Minibinder variants against M1-1041 from Paenibacillus

Target sequence, possibly one domain of M1-1041: MRKATLMKIKNAEAKLGRKLKKRSHVVMNLKKAIRVTQLGDGFARFTFAAVTIPPNSFRSTTINGNAYNLISGSWIFSGNQQGFLLDNYSAAEDRWFFTAWNPTGTTRTVSYAVIAKRKP

Starting minibinder, 93 residues: QRYRDRTGLDESLILPAEEVKTELMLAAVAYELAERLVPFEVEEVAAQPNPPDPNVNYFAFRSGDRSLYAQIEAEPAPGGTVRFVLRRLILVE

The site has two parts. The binder's first helix lies against a helical stretch of the target around I9, A12, E13 and L16. Its strands cover a target sheet bearing F58, F84, L86 and W101, and a binder loop reaches target Y89 and F97. All structures here are predicted, and every outcome is computed from their interfaces rather than measured.

Trial 1 is L15I, which performs about as well as the start in silico. In the binder's second strand, leucine rests against target T5, L6 and I9, whereas isoleucine only grazes the latter two. A snug fit here seems dispensable. The start remains the current lead.

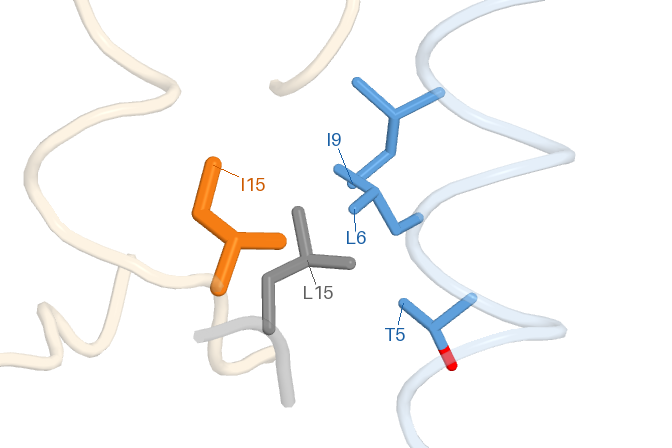
L15I beside target T5, L6 and I9, with the old side chain gray, the new one orange and target residues blue. These views use one predicted model apiece and draw its polar contacts as dashes; the text counts only contacts that most of the models share.

Trial 2 is Q48A, and the modelled interface improves. Glutamine in the third strand contacts target F58, L86 and T99 and hydrogen bonds to D87. Alanine keeps only F58, but binder P49 and P51 gain contacts with target S60 and F97, respectively. A smaller side chain may let this segment settle against the sheet. Q48A is carried forward.

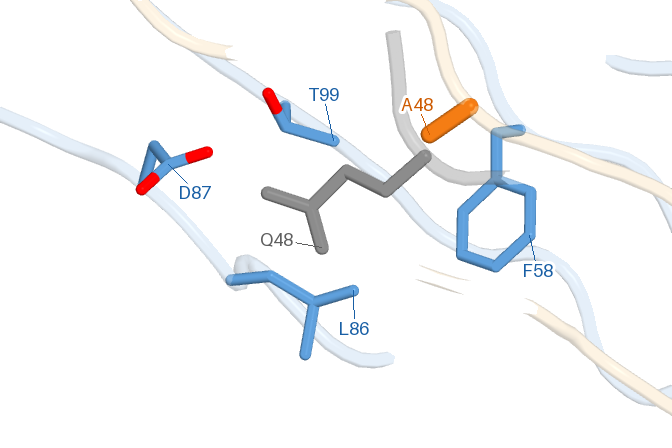
Q48A with target F58, L86, D87 and T99.

Trial 3, A27Y+S67L, underperforms the current lead by a wide margin in silico. Either residue at helix position 27 only brushes target L16. In the fifth strand, serine touches target W101 and P103 and hydrogen bonds to the P103 backbone, while leucine makes no lasting contact. The binder shifts, and its Y3 leaves target Q82 and F84. Losing the hydroxyl is a plausible cause, though the bulky tyrosine may contribute.

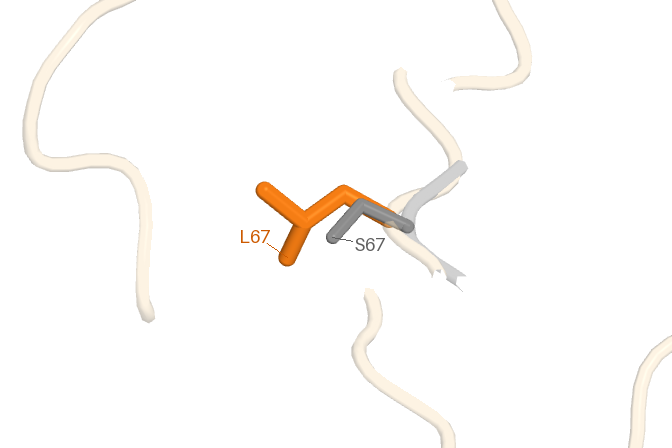
S67L, with the old binder laid onto the new pose.

Trial 4 is A27E+R62A, and the predicted effect is strongly negative. Beforehand, binder A27 skims target L16, and R62 in the fourth strand lies against target N56. The variant cannot be placed reliably, so its contacts are unknown. Either a charge near leucine or the loss of arginine could be responsible.

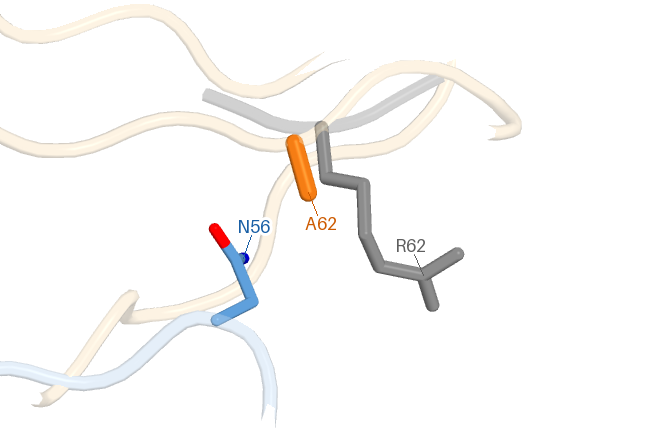
R62A near target N56, with the variant laid onto the earlier pose.

Trial 5, N50H+L68V, is level with the current lead by the score. The loop asparagine hardly reaches target R23 and F97, while histidine hydrogen bonds to target D87 and Y89 and leans on Y89 and F97. Binder position 68 stays marginal to target W101. Binder P49 loses contacts, which may offset the gains, and neither edit is kept.

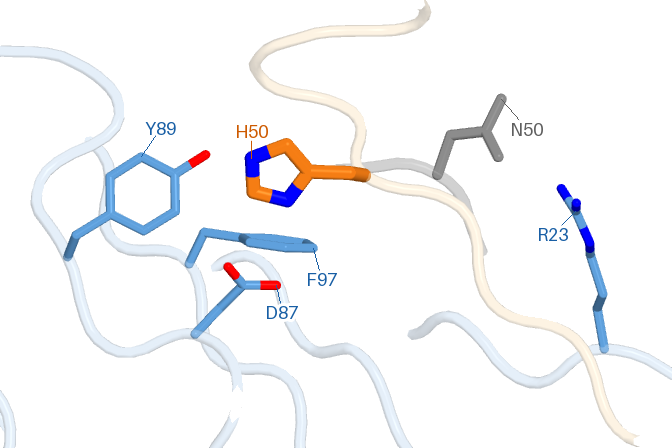
N50H with target R23, D87, Y89 and F97.

Trial 6 is L15P, and the modelled interface deteriorates sharply. Leucine contacts target L6 and I9, but with proline no dependable binding arrangement emerges. Since isoleucine loosens those contacts harmlessly, the likelier problem is the backbone: proline lacks an amide hydrogen and fits poorly in strands.

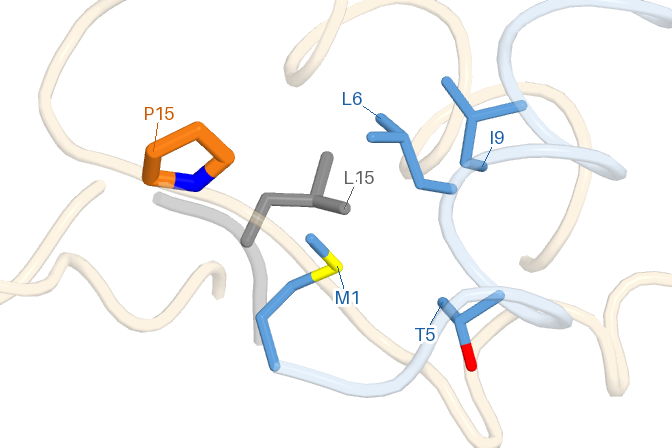
L15P laid onto the earlier pose, beside target M1, T5, L6 and I9.

Trial 7, R88W, is far inferior by the score. Arginine in the sixth strand only just reaches target L86, and the variant's placement is uncertain. So faint a contact does not explain the loss, although a large rigid ring might crowd its surroundings.

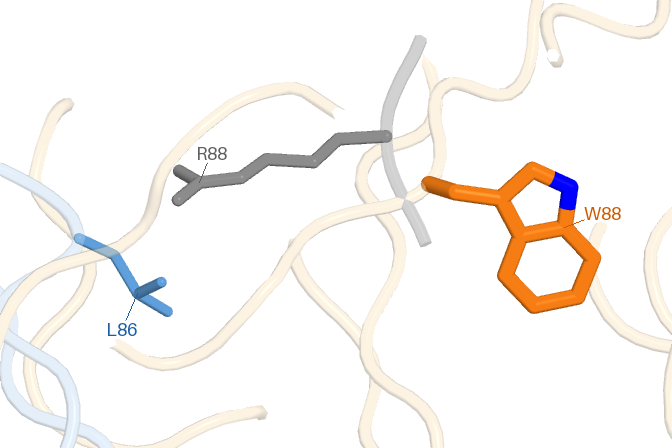
R88W laid onto the earlier pose, near target L86.

Trial 8 is M25K+P52N, with an essentially neutral predicted effect. Methionine in the helix lies against target I9 and E13; lysine gives up I9 and forms a salt bridge with E13. In the loop, asparagine loosens proline's hold on target Y89 and F97. Binder N50 gains a hydrogen bond to target Y89, while binder E19 loses its salt bridge with target K10. These exchanges may cancel, and the current lead stands.

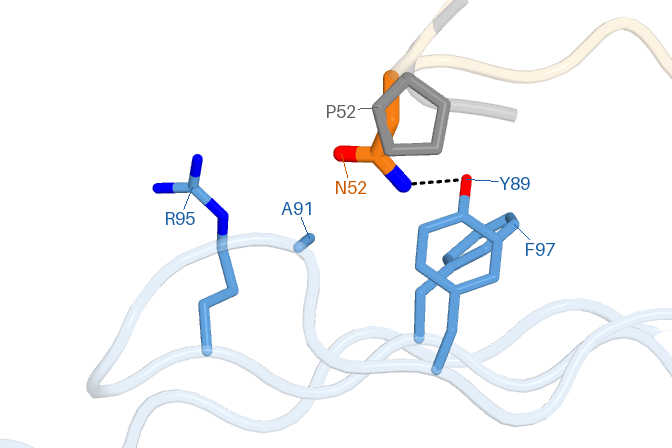
P52N with target Y89, A91, R95 and F97.

Trial 9, N50R+P52G, outperforms the current lead in silico. Where asparagine made only glancing contacts, arginine forms a salt bridge with target D87 and lies along Y89. Glycine surrenders most of proline's contact with target Y89 and F97, but binder P51 gains a backbone hydrogen bond to Y89. Charge pairing and a more flexible loop may both help, and their shares cannot be separated. Both edits join Q48A in the current lead.

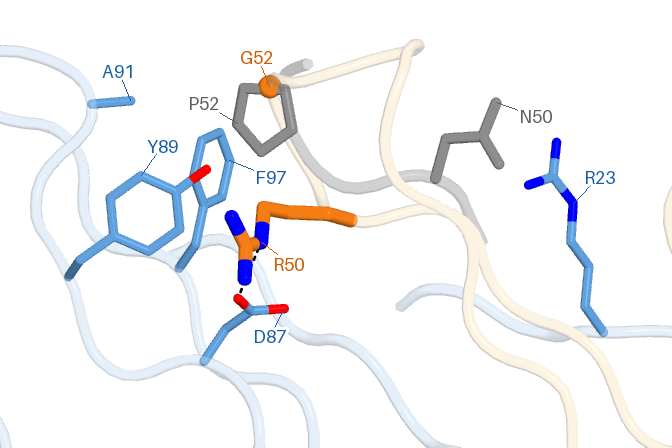
N50R+P52G with target R23, D87, Y89, A91 and F97.

Trial 10 is A28L+F59Y, and the modelled interaction gets weaker. Alanine in the helix sits against target A12 and E13. Leucine adds target I9, but binder L15 and P16 lose contacts near the target's N terminus. Either ring at binder position 59 merely grazes target F58. Leucine may wedge against the target helix, though this pair does not isolate it.

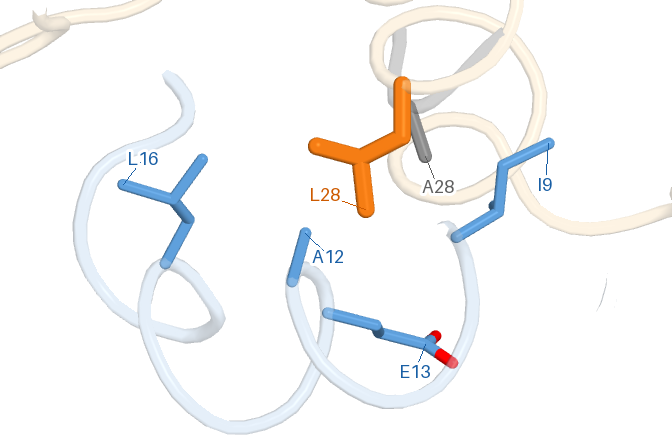
A28L with target I9, A12, E13 and L16.

Trial 11, L15S+E32Y, makes little difference by the score. Serine retains target M1 but drops L6 and I9. In the helix, tyrosine keeps glutamate's contacts with target K8 and I9 and trades A12 for T5. The ring may compensate for the missing leucine, or both positions may simply be tolerant. Neither edit is retained.

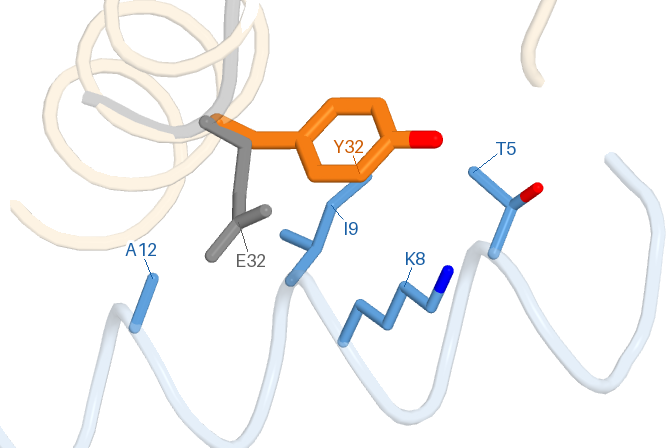
E32Y with target T5, K8, I9 and A12.

Trial 12 is Y3N, and the predicted effect is negligible. Like tyrosine, asparagine in the first strand contacts target Q82 and F84, and it adds a hydrogen bond to Q82. An aromatic ring appears unnecessary here. The current lead keeps its tyrosine.

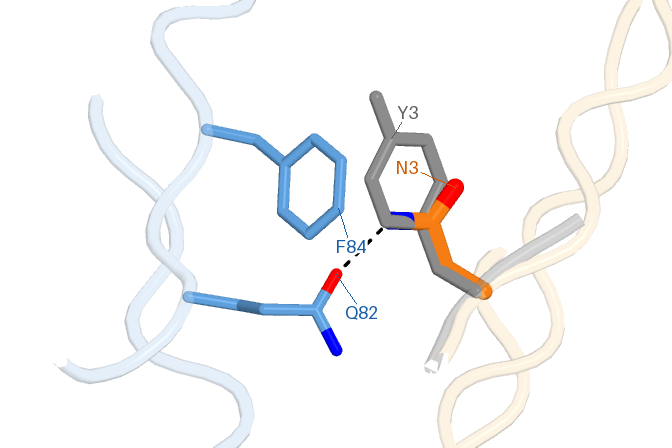
Y3N with target Q82 and F84.

Trial 13 is R50D+I90F, and the modelled interaction becomes much weaker. Aspartate hydrogen bonds to target Y89, but it replaces the salt bridge to target D87 with a close pair of negative charges. Phenylalanine in the sixth strand contacts target F84 and W101, as isoleucine does. Repulsion is the most evident explanation, although the added bulk could also cost something.

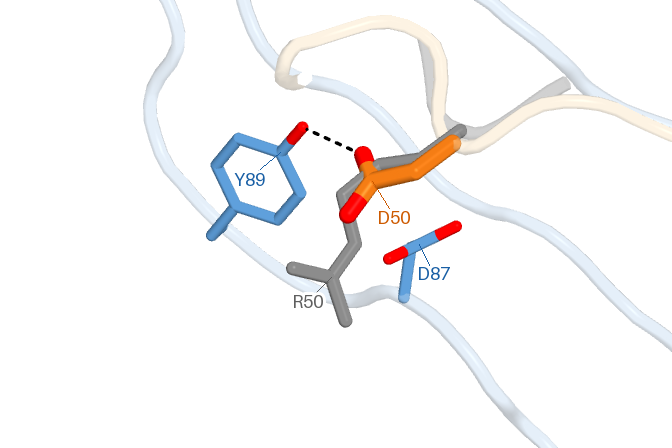
R50D with target D87 and Y89.

Trial 14, G52K, underperforms heavily in silico. Lysine makes fuller contact with target Y89 than glycine does, yet the backbone hydrogen bond from binder P51 to that residue disappears. Proline and asparagine performed comparably here in designs with N50, so the loop may need glycine's freedom specifically alongside R50, or may tolerate a second positive charge poorly.

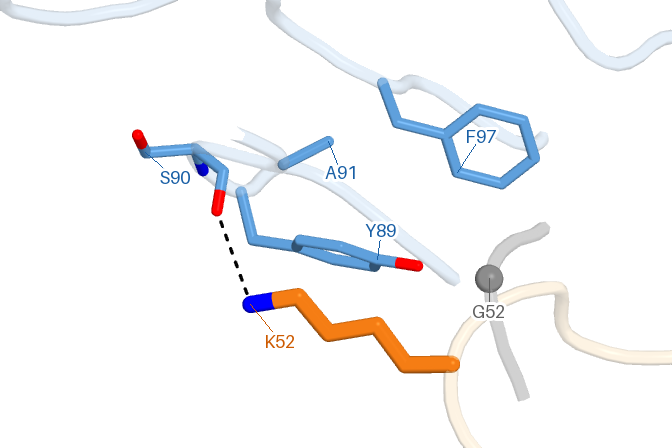
G52K with target Y89, S90, A91 and F97.

Trial 15, F61L, is inferior by the score. Phenylalanine in the fourth strand brushes target L16, and leucine has no consistent target contact. Binder M25 and E32 also lose touch with target K10 and A12, respectively. The ring may support the binder's helix, but the direct contacts explain little.

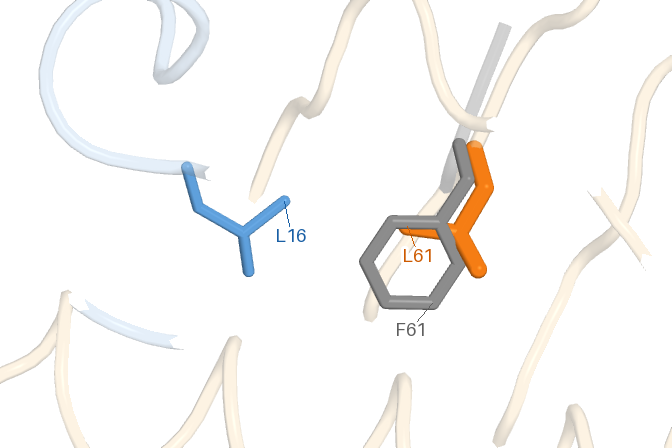
F61L near target L16.

Trial 16 is A46L, and the modelled interface deteriorates. Alanine in the third strand contacts only target F58, while leucine also reaches K21, N56 and S57. Elsewhere, binder Q1 loses its hydrogen bond to target Q82, and binder S67 no longer nestles against target P103. The extra bulk perhaps disturbs how the sheets meet.

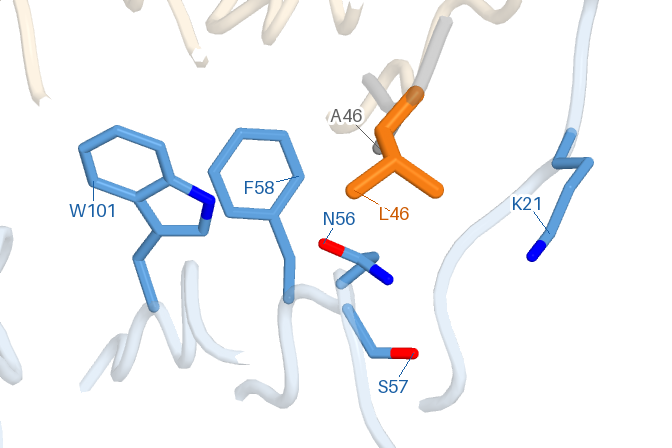
A46L with target K21, N56, S57, F58 and W101.

Trial 17 is E43Y, and the predicted effect is negative. Both side chains, in the third strand, scarcely reach target K19, so the contacts offer no clear cause. Glutamate may supply a longer-range attraction to that lysine.

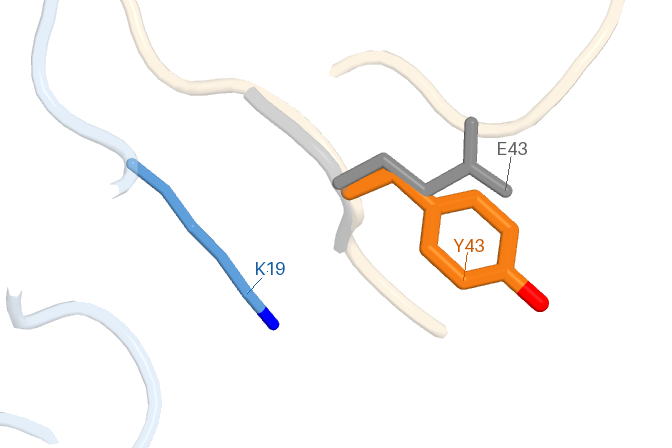
E43Y near target K19.

The best design of the series is Q48A+N50R+P52G. It is far superior to the start by the score, and its interface is predicted with confidence.

Final sequence: QRYRDRTGLDESLILPAEEVKTELMLAAVAYELAERLVPFEVEEVAAAPRPGDPNVNYFAFRSGDRSLYAQIEAEPAPGGTVRFVLRRLILVE

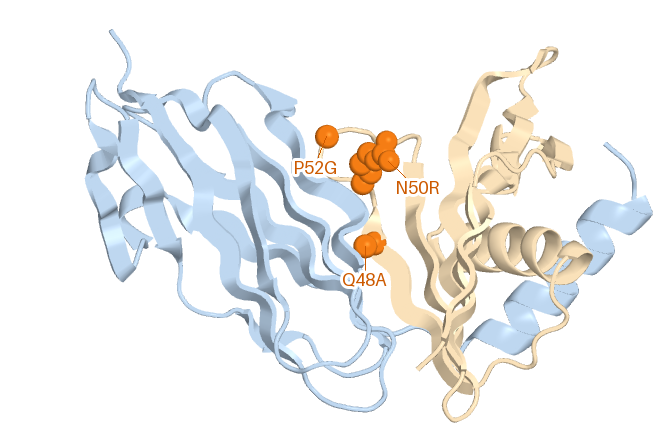
The final complex, with the target pale blue, the binder pale orange and the side chains that differ from the start as orange spheres.

Against this target, the predictions favor nonpolar surfaces bordered by matched charges. Binder L24, M25, A28 and V29 cover the target helix, while binder E19 and E44 pair with target K10 and K21, and binder V45 makes backbone hydrogen bonds to target K19 and K21. Binder Y58, A60, Y69, I90 and V92 cover the target's F58, F84, L86 and W101 patch. Most of these roles rest on modelled contacts alone.

Among the edited binder positions, the predictions favor alanine at 46 and 48, facing target F58, and a loop combining arginine at 50, opposite target D87, with glycine at 52. They also favor keeping binder E43, F61 and R88 despite their faint contacts. Paired edits suggest, less firmly, keeping small residues at 27 and 28, arginine at 62 and serine at 67. Binder positions 3 and 15 allow some variation. The things to avoid are proline at 15, lysine at 52 alongside R50, probably a negative charge beside target D87, and bulk that gains local contacts at the expense of others across the interface.